# Editing a minibinder against a Bacillales nucleotidyltransferase family protein

The target is a nucleotidyltransferase family protein from Bacillales.

Target sequence: MEMKTESEITEIIKNDPWMMNILQVTAELGLPDCWVCAGFVRNKVWNHLHGRGREPMNDIDVVYYDTSDTDEETEKKIELQLLKSVPHAPWSVKNQARMHEVNGDEPYASTADAISKFPETATSVAVRMNDSQALQLLAPWGIKDLVNLEVRPTPHFKEMPPGYTVYEKRIQEKGWNKKWPMVKVFSRGGVLYD

Starting binder sequence: MLKDLKGLSPEELAVEYVEALAKLYRYFWGEEAEKQFLEKQKPRLPLRIELVKEARAGKVSSEDDYIEEIRSIYRAVSGEDSEDSYD

Here is the predicted structure of the unmutated complex.
């Protein structure tokens, strides 16, 4: 089984009613520059490439960008709204306009900018449902690593120590190559886990 | 096996719901999935407590629907269905 294109990714998501409900409920919030990101897309692609059906997600990462309201309590109110709609979903809502302080980065310019600075290129992906109910995919670094089952750091984490240290510790803790045996993990010295 | 859920505080009922979901994760995907789910849900408990309080106040869904979802999960993971349960 293989995958090469963004449309193949959106197609497997469109054929998953549970994921489509998550995207619909999220889109109805009307949040600015809002996406469902990271493991929501990555895990679906990797499960599909391993011939697996739906598996649990540890969180549903909803991210948006609103400089006019960076109060963390606003995020909690939005999480409560989502829990009222889908109480079994493990919602996580974060306004990327405040997350640079948490992450030790310079302020982000958009949700896409924040996503481009996630630790791995395969994690730097997101999806949303637009006003015409079509899916849009966001992949600041492309989908090549994701669809080839390869884990590499983003430039943000590759270029500056301790970024590589953070990346390597995160990957060790995640154990993705054990959960998804075809995944290869790379670091500065080549293949780190196989 | 089925607990008296109607007597629980909002705090206790929110914990019960998260524990039920964790058991569902374990049933389908094993102990590691259960552990990871619980770790991610622990900091979200205050929001889940607020959900219970709003349901109890009649602002969203009813508390009875929330409790019935917990019971349904416990029945599913125990191997019982609702027709075979006499408790």
């Amino acid at each position: 089984m293989e995958m090469k294109t963004e449309s193949e990714i959106t197609e497997i998501i469109k054929n998953d009613p549970w994921m489509m409900n998550i995207l619909q409920v999220t889109a109805e919030l009307g949040l600015p520059d809002c996406w469902v990101c990271a493991g929501f897309v990555r895990n679906k692609v990797w499960n599909h490439l391993h011939g697996r059906g739906r598996e649990p997600m540890n969180d549903i990462d909803v991210v948006y960008y609103d400089t006019s309201d960076t109060d963390e309590e606003t995020e909690k109110k939005i999480e409560l709204q989502l829990l009222k709609s889908v109480p079994h979903a493990p919602w996580s809502v974060k306004n990327q306009a405040r997350m640079h302080e948490v992450n030790g980065d310079e302020p982000y310019a958009s949700t896409a900018d924040a996503i481009s600075k996630f630790p791995e290129t395969a994690t730097s992906v997101a999806v949303r449902m637009n006003d015409s109910q079509a899916l849009q995919l966001l992949a600041p670094w492309g989908i090549k690593d994701l669809v080839n089952l390869e884990v590499r750091p983003t430039p943000h984490f590759k270029e500056m120590p301790p970024g590589y240290t953070v990346y390597e510790k995160r990957i060790q803790e995640k154990g993705w190559n054990k959960k998804w045996p075809m995944v290869k993990v790379f670091s500065r010295g080549g293949v780190l886990y196989d | 096996m089925l607990k008296d859920l109607k007597g629980l505080s909002p705090e206790e009922l929110a914990v019960e719901y998260v524990e039920a979901l964790a058991k569902l994760y374990r049933y389908f995907w094993g102990e590691e999935a259960e552990k990871q789910f619980l770790e991610k849900q622990k900091p979200r408990l205050p929001l889940r407590i607020e959900l219970v309080k709003e349901a109890r106040a009649g602002k969203v869904s009813s508390e009875d629907d929330y409790i019935e979802e917990i019971r349904s999960i416990y029945r599913a993971v125990s191997g019982e269905d609702s027709e075979d349960s006499y408790d």

All structures and binding effects described here come from computation rather than measurement.

## Design 1: L21H

Q: Where does L21H stand relative to the incumbent, the best binder so far?

A: Behind it in predicted binding. In the starting binder, L21 on helix 1 rests against target H88. Histidine yields no reliable pose, so it may be too polar or the wrong shape here.

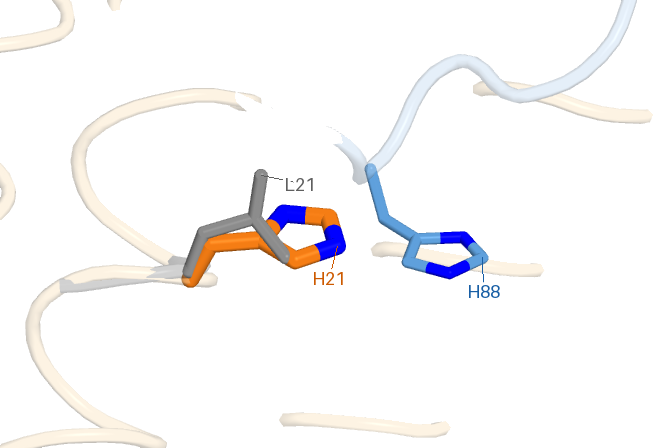
L21H beside target H88, overlaid on the earlier pose, with the old side chain gray, the new one orange and the target blue. Dashes in these pictures mark polar contacts in a single prediction; only those that persist from model to model count as bonds in the text.

## Design 2: R44Y

Q: What is the binding consequence of R44Y?

A: Reduced binding is predicted. Binder R44, on helix 2, forms a salt bridge with target E79 and hydrogen bonds to target S92 and the W91 backbone. Tyrosine lacks arginine's charge and multiple donors, which probably explains why the variant cannot be placed reliably.

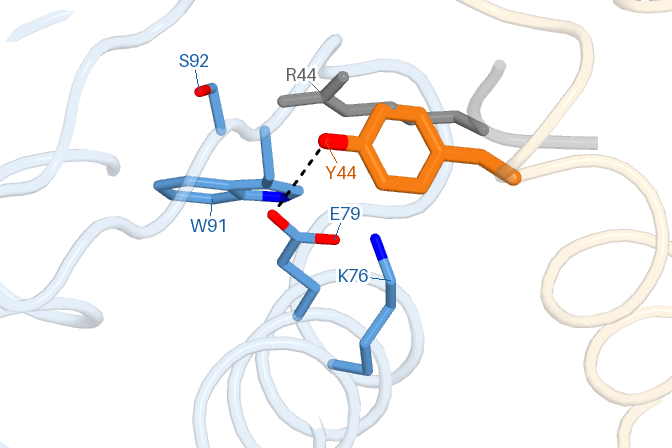
R44Y with target K76, E79, W91 and S92.

## Design 3: Q36M, L51F, E69L

Q: What affinity change is expected from Q36M, L51F and E69L?

A: A decrease. In the incumbent, Q36 hydrogen bonds to target N58, L51 lies against target L83 and K84, and E69 grazes target P87 and H88. The new pose is uncertain, and no single replacement can be blamed.

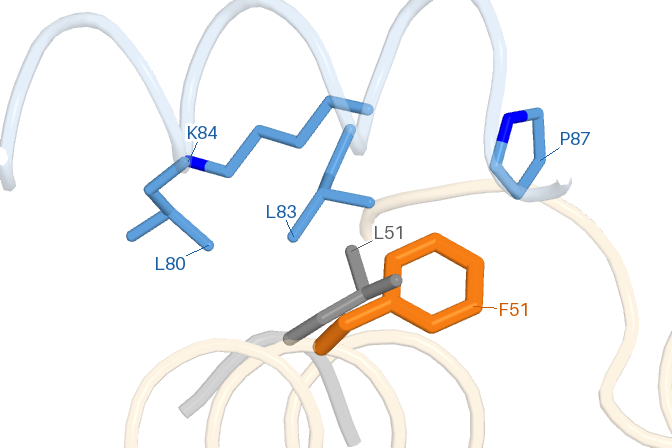
L51F with target L80, L83, K84 and P87.

## Design 4: L21P

Q: Is L21P worse at binding than the incumbent?

A: Yes, it is predicted to be worse. The leucine that meets target H88 is gone, and no dependable pose emerges. Proline lacks a backbone hydrogen bond donor and may also distort helix 1.

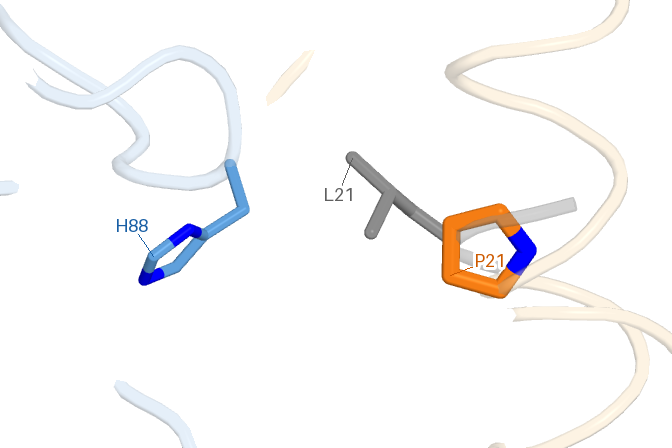
L21P overlaid on the earlier pose, beside target H88.

## Design 5: Y17W, K40G, R48W

Q: Where do Y17W, K40G and R48W leave the binder?

A: Behind the incumbent in the prediction, with an unresolved pose. Binder Y17 originally touches target P87 and H88, binder K40 pairs with target D59, and binder R48 contacts target L83 and hydrogen bonds to the P87 backbone. Lost charges, added bulk or a helix loosened by glycine could each contribute.

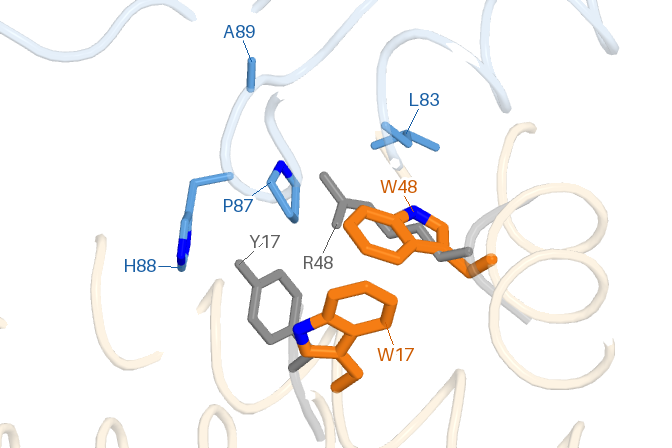
R48W and Y17W with target L83, P87, H88 and A89.

## Design 6: W29Y, Q41N, L47Y

Q: What do W29Y, Q41N and L47Y do to binding?

A: They reduce modelled binding. The incumbent sets W29 against target E55 and P56, Q41 against target P90, and L47 against target K76 and E79. Resizing these side chains may spoil the fit, but there is no trustworthy pose to show how.

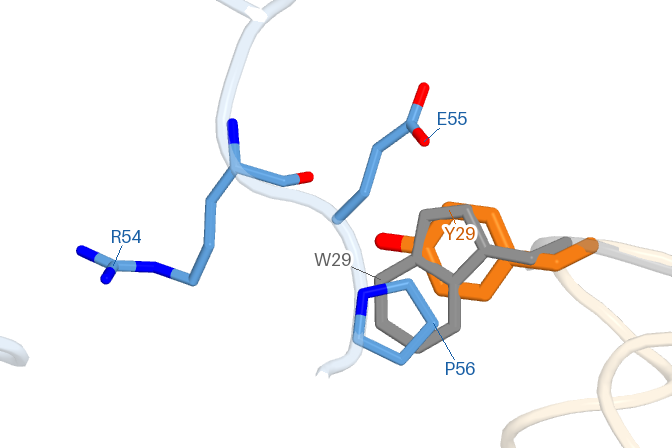
W29Y overlaid on the earlier pose, with target R54, E55 and P56.

## Design 7: Y17L

Q: What is the expected affinity change for Y17L?

A: A decrease. Binder Y17 lies against target P87 and H88, both ring-shaped residues that suit an aromatic partner. Leucine gives no settled pose, suggesting that a smaller, aliphatic side chain is not enough here.

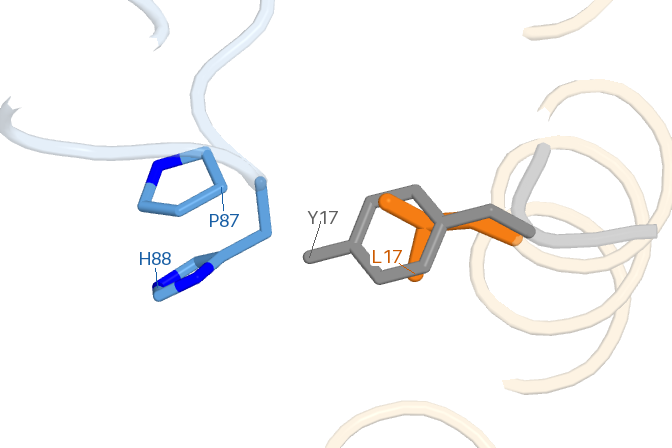
Y17L with target P87 and H88.

## Design 8: L51Q

Q: Does L51Q bind worse than the incumbent?

A: Yes, according to the prediction. Binder L51 covers L83 and K84 on a target helix. Polar glutamine probably suits the leucine and the lysine's carbon chain less well, though its own contacts remain uncertain.

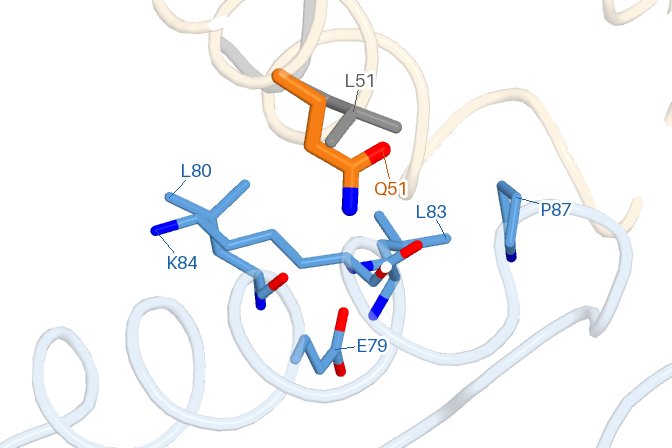
L51Q overlaid on the earlier pose, with target E79, L80, L83, K84 and P87.

## Design 9: F28R

Q: Where does F28R stand against the incumbent?

A: Ahead in predicted binding, so it becomes the incumbent. Neither phenylalanine nor arginine at this helix 1 position keeps a consistent contact with the target, so the contacts do not explain the gain.

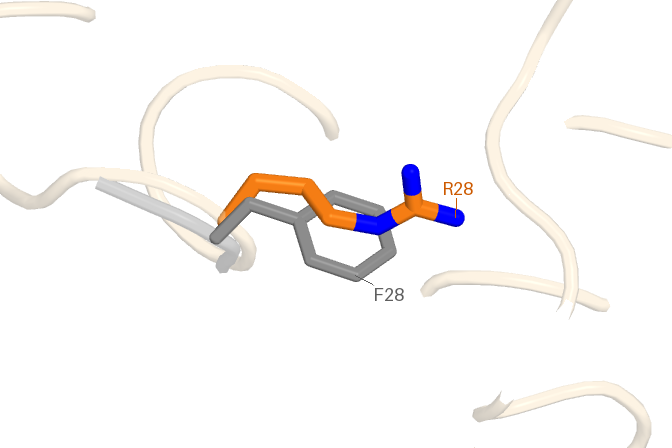
F28R, with no target residue near enough to draw.

## Design 10: Q41R, E83D, D87L

Q: What is the binding consequence of adding Q41R, E83D and D87L?

A: Greatly reduced binding is predicted. Beforehand, binder Q41 meets target P90, binder E83 has no lasting partner, and binder D87 brushes target R54. The variant has no credible pose, and this design cannot separate the replacements.

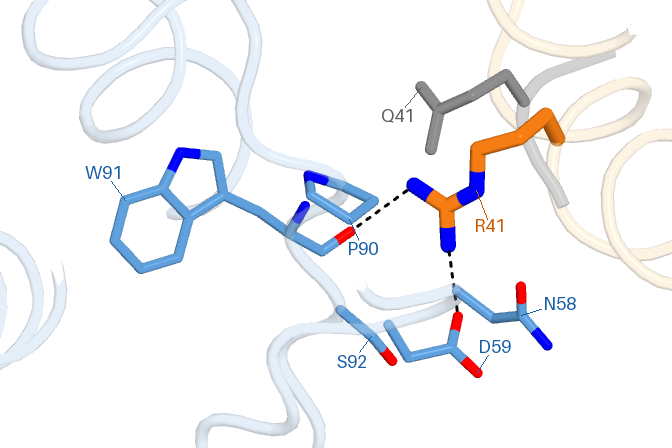
Q41R with target N58, D59, P90, W91 and S92.

## Design 11: Q41R

Q: What affinity change is expected from Q41R alone?

A: A large decrease, so this replacement is enough to do the damage. Binder Q41 sits against target P90, where a longer, charged arginine may be hard to accommodate. No reliable pose is available to confirm that.

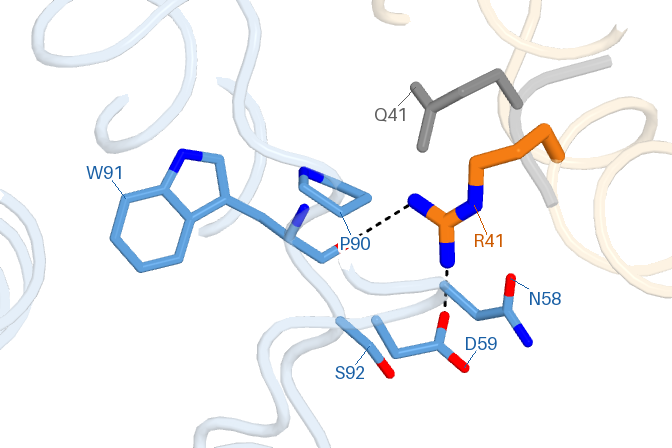
Q41R near target N58, D59, P90, W91 and S92.

## Design 12: L21F, Q36I, D87H

Q: Is the binder worse with L21F, Q36I and D87H?

A: Yes, far worse in the prediction, and its placement is unclear. Phenylalanine adds bulk where leucine met target H88, isoleucine cannot supply glutamine's hydrogen bond to target N58, and histidine alters a faint contact with target R54. Their separate effects are unknown.

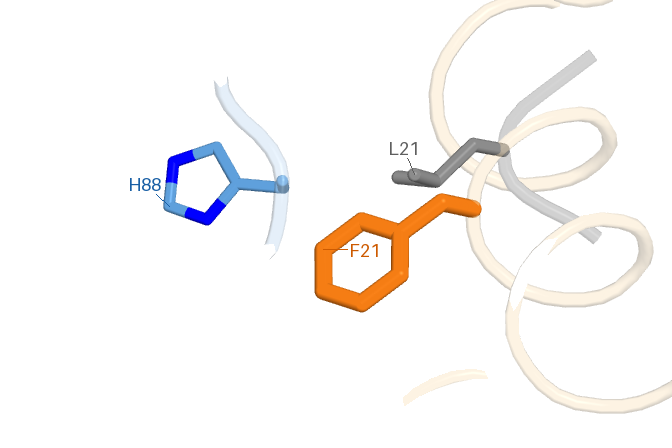
L21F beside target H88.

## Design 13: V60T, E69D, D87L

Q: Where do V60T, E69D and D87L put the binder relative to the incumbent?

A: Far ahead in predicted binding, and all three are carried forward with F28R. On binder helix 3, T60 gives up valine's contact with target K84, while D69 still only grazes target P87. At the binder's C-terminus, L87 hydrogen bonds to target R54, which aspartate hardly reached. This is a backbone bond, so leucine may help by repositioning the tail.

Elsewhere, binder W29 gains contact with target R54, and binder L47 trades target K76 for L80 and L83, plausibly better hydrophobic partners. Binder Y17 loses a hydrogen bond to the target H88 backbone. No replacement can be credited alone.

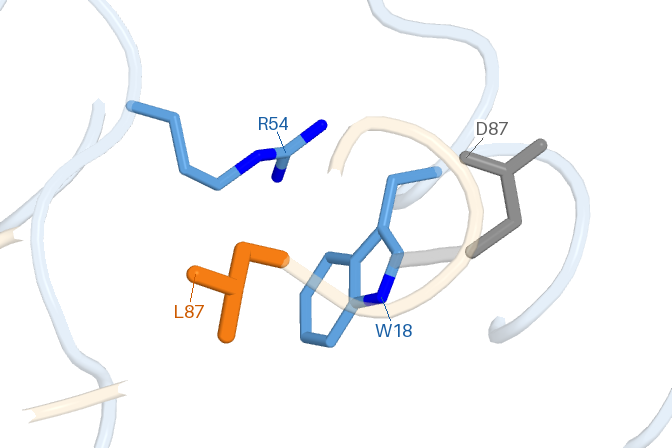
D87L with target W18 and R54, the old binder overlaid on the new pose.

## Design 14: Q41R

Q: What does Q41R do to binding in this new incumbent?

A: It sharply reduces modelled binding. Binder Q41 now only skims target P90, yet arginine again leaves the pose undetermined. A light contact does not mean that a position accepts any side chain.

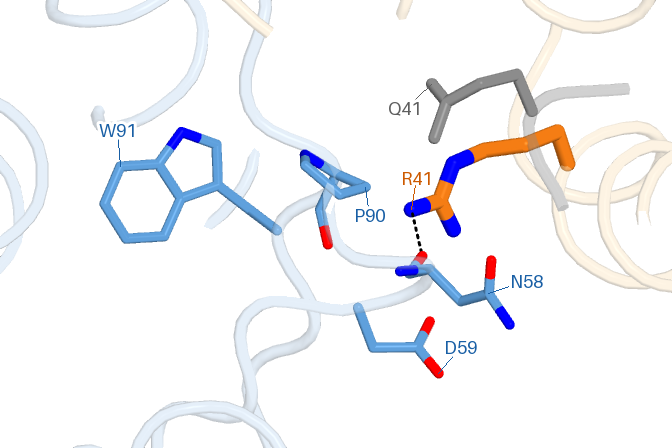
Q41R with target N58, D59, P90 and W91.

## Design 15: Q36N

Q: How is Q36N expected to change affinity?

A: It lowers predicted affinity. Asparagine keeps the amide but is one carbon shorter, and the hydrogen bond to target N58 fades to a marginal contact, suggesting that reach matters. Binder W29 also loses its hold on target R54, and binder S85 its backbone hydrogen bond to target H88.

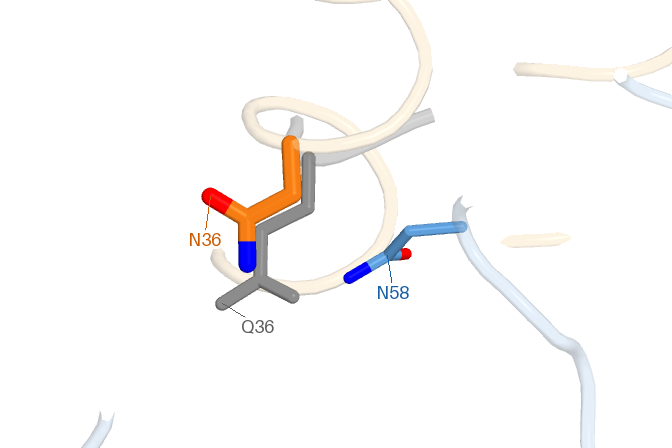
Q36N beside target N58.

## Design 16: V15K, Q41R, E83D

Q: Is binding worse with V15K, Q41R and E83D?

A: Yes, it is computed to be much worse. Binder positions 15 and 83 have no stable target contacts before or after. Binder R41 forms a salt bridge with target D59 and hydrogen bonds to the target P90 and W91 backbone.

However, binder W29 no longer lies against target R54, and binder L47 slips from target L80 and L83 back to K76. The new bonds may come at the cost of the wider fit, consistent with the other Q41R designs.

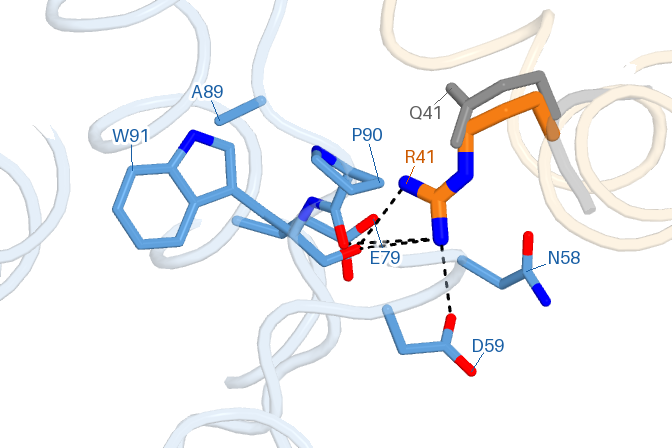
Q41R with target N58, D59, E79, A89, P90 and W91.

## Design 17: A76K

Q: Where does A76K stand relative to the incumbent?

A: Far behind in predicted binding. Neither side chain at this helix 3 position steadily touches the target, but binder S85 and Y86 lose contacts with target H88, and binder L87 loses its bond to target R54. Lysine may displace the tail indirectly.

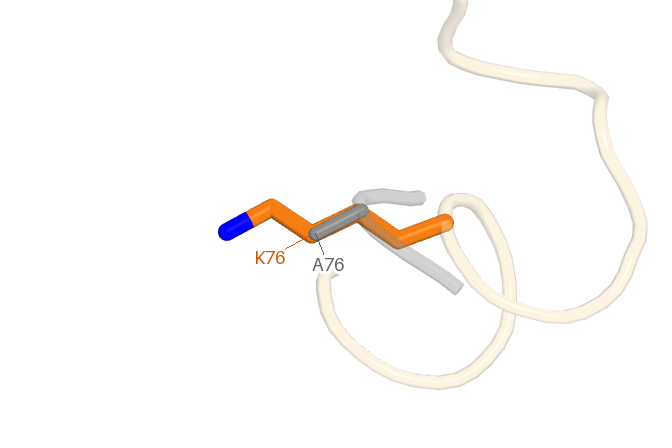
A76K, with no target residue within drawing range.

## Design 18: E54D

Q: What is the binding consequence of E54D?

A: Much weaker binding is predicted, although the salt bridge to target K84 survives. Binder L47 regains target K76, binder W29 stops resting on target R54, and binder S85 loses its bond to target H88. The shorter acid may keep its partner only by shifting the binder.

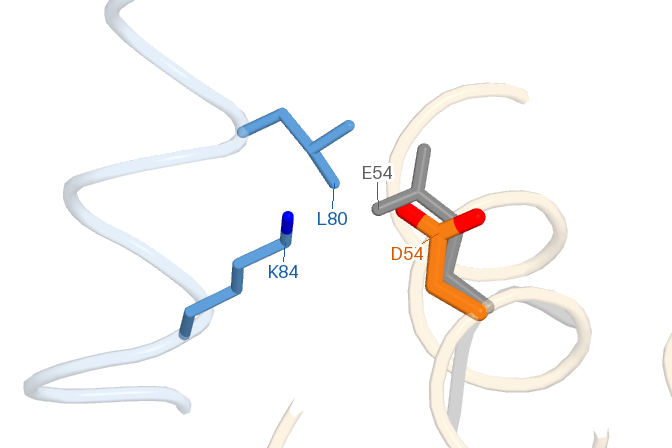
E54D with target L80 and K84.

## The final binder: F28R, V60T, E69D, D87L

Design 13 is the best overall. It is predicted to bind far better than the start, and its interface is modelled with confidence.

Final sequence: MLKDLKGLSPEELAVEYVEALAKLYRYRWGEEAEKQFLEKQKPRLPLRIELVKEARAGKTSSEDDYIEDIRSIYRAVSGEDSEDSYL

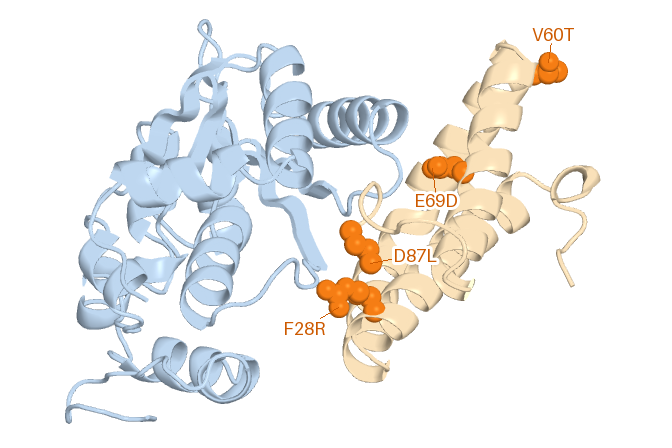
The final complex, with the target pale blue, the binder pale orange and the F28R, V60T, E69D and D87L side chains as orange spheres.

## What this target wants

On binder helix 1, the predictions favor aromatic Y17 and aliphatic L21 against the target's P87–H88 loop, with aromatic Y25 and W29 along target R54–M57.

On binder helix 2, they favor long polar side chains: Q36 for target N58, K40 for target D59, R44 for target E79, W91 and S92, R48 for the target P87 backbone, and E54 for target K84. The binder's hydrophobic L47 and L51 cover target L80 and L83. Support for Y25, W29, K40, L47 and R48 comes only from contacts or combined replacements.

The predictions also favor binder R28, the combination of T60, D69 and L87, and a tail that reaches target H88 and R54. They disfavor histidine or proline at binder position 21, leucine at 17, arginine at 41, tyrosine at 44, glutamine at 51 and lysine at 76. Shortening binder Q36 or E54 costs predicted affinity even when the chemical group is kept.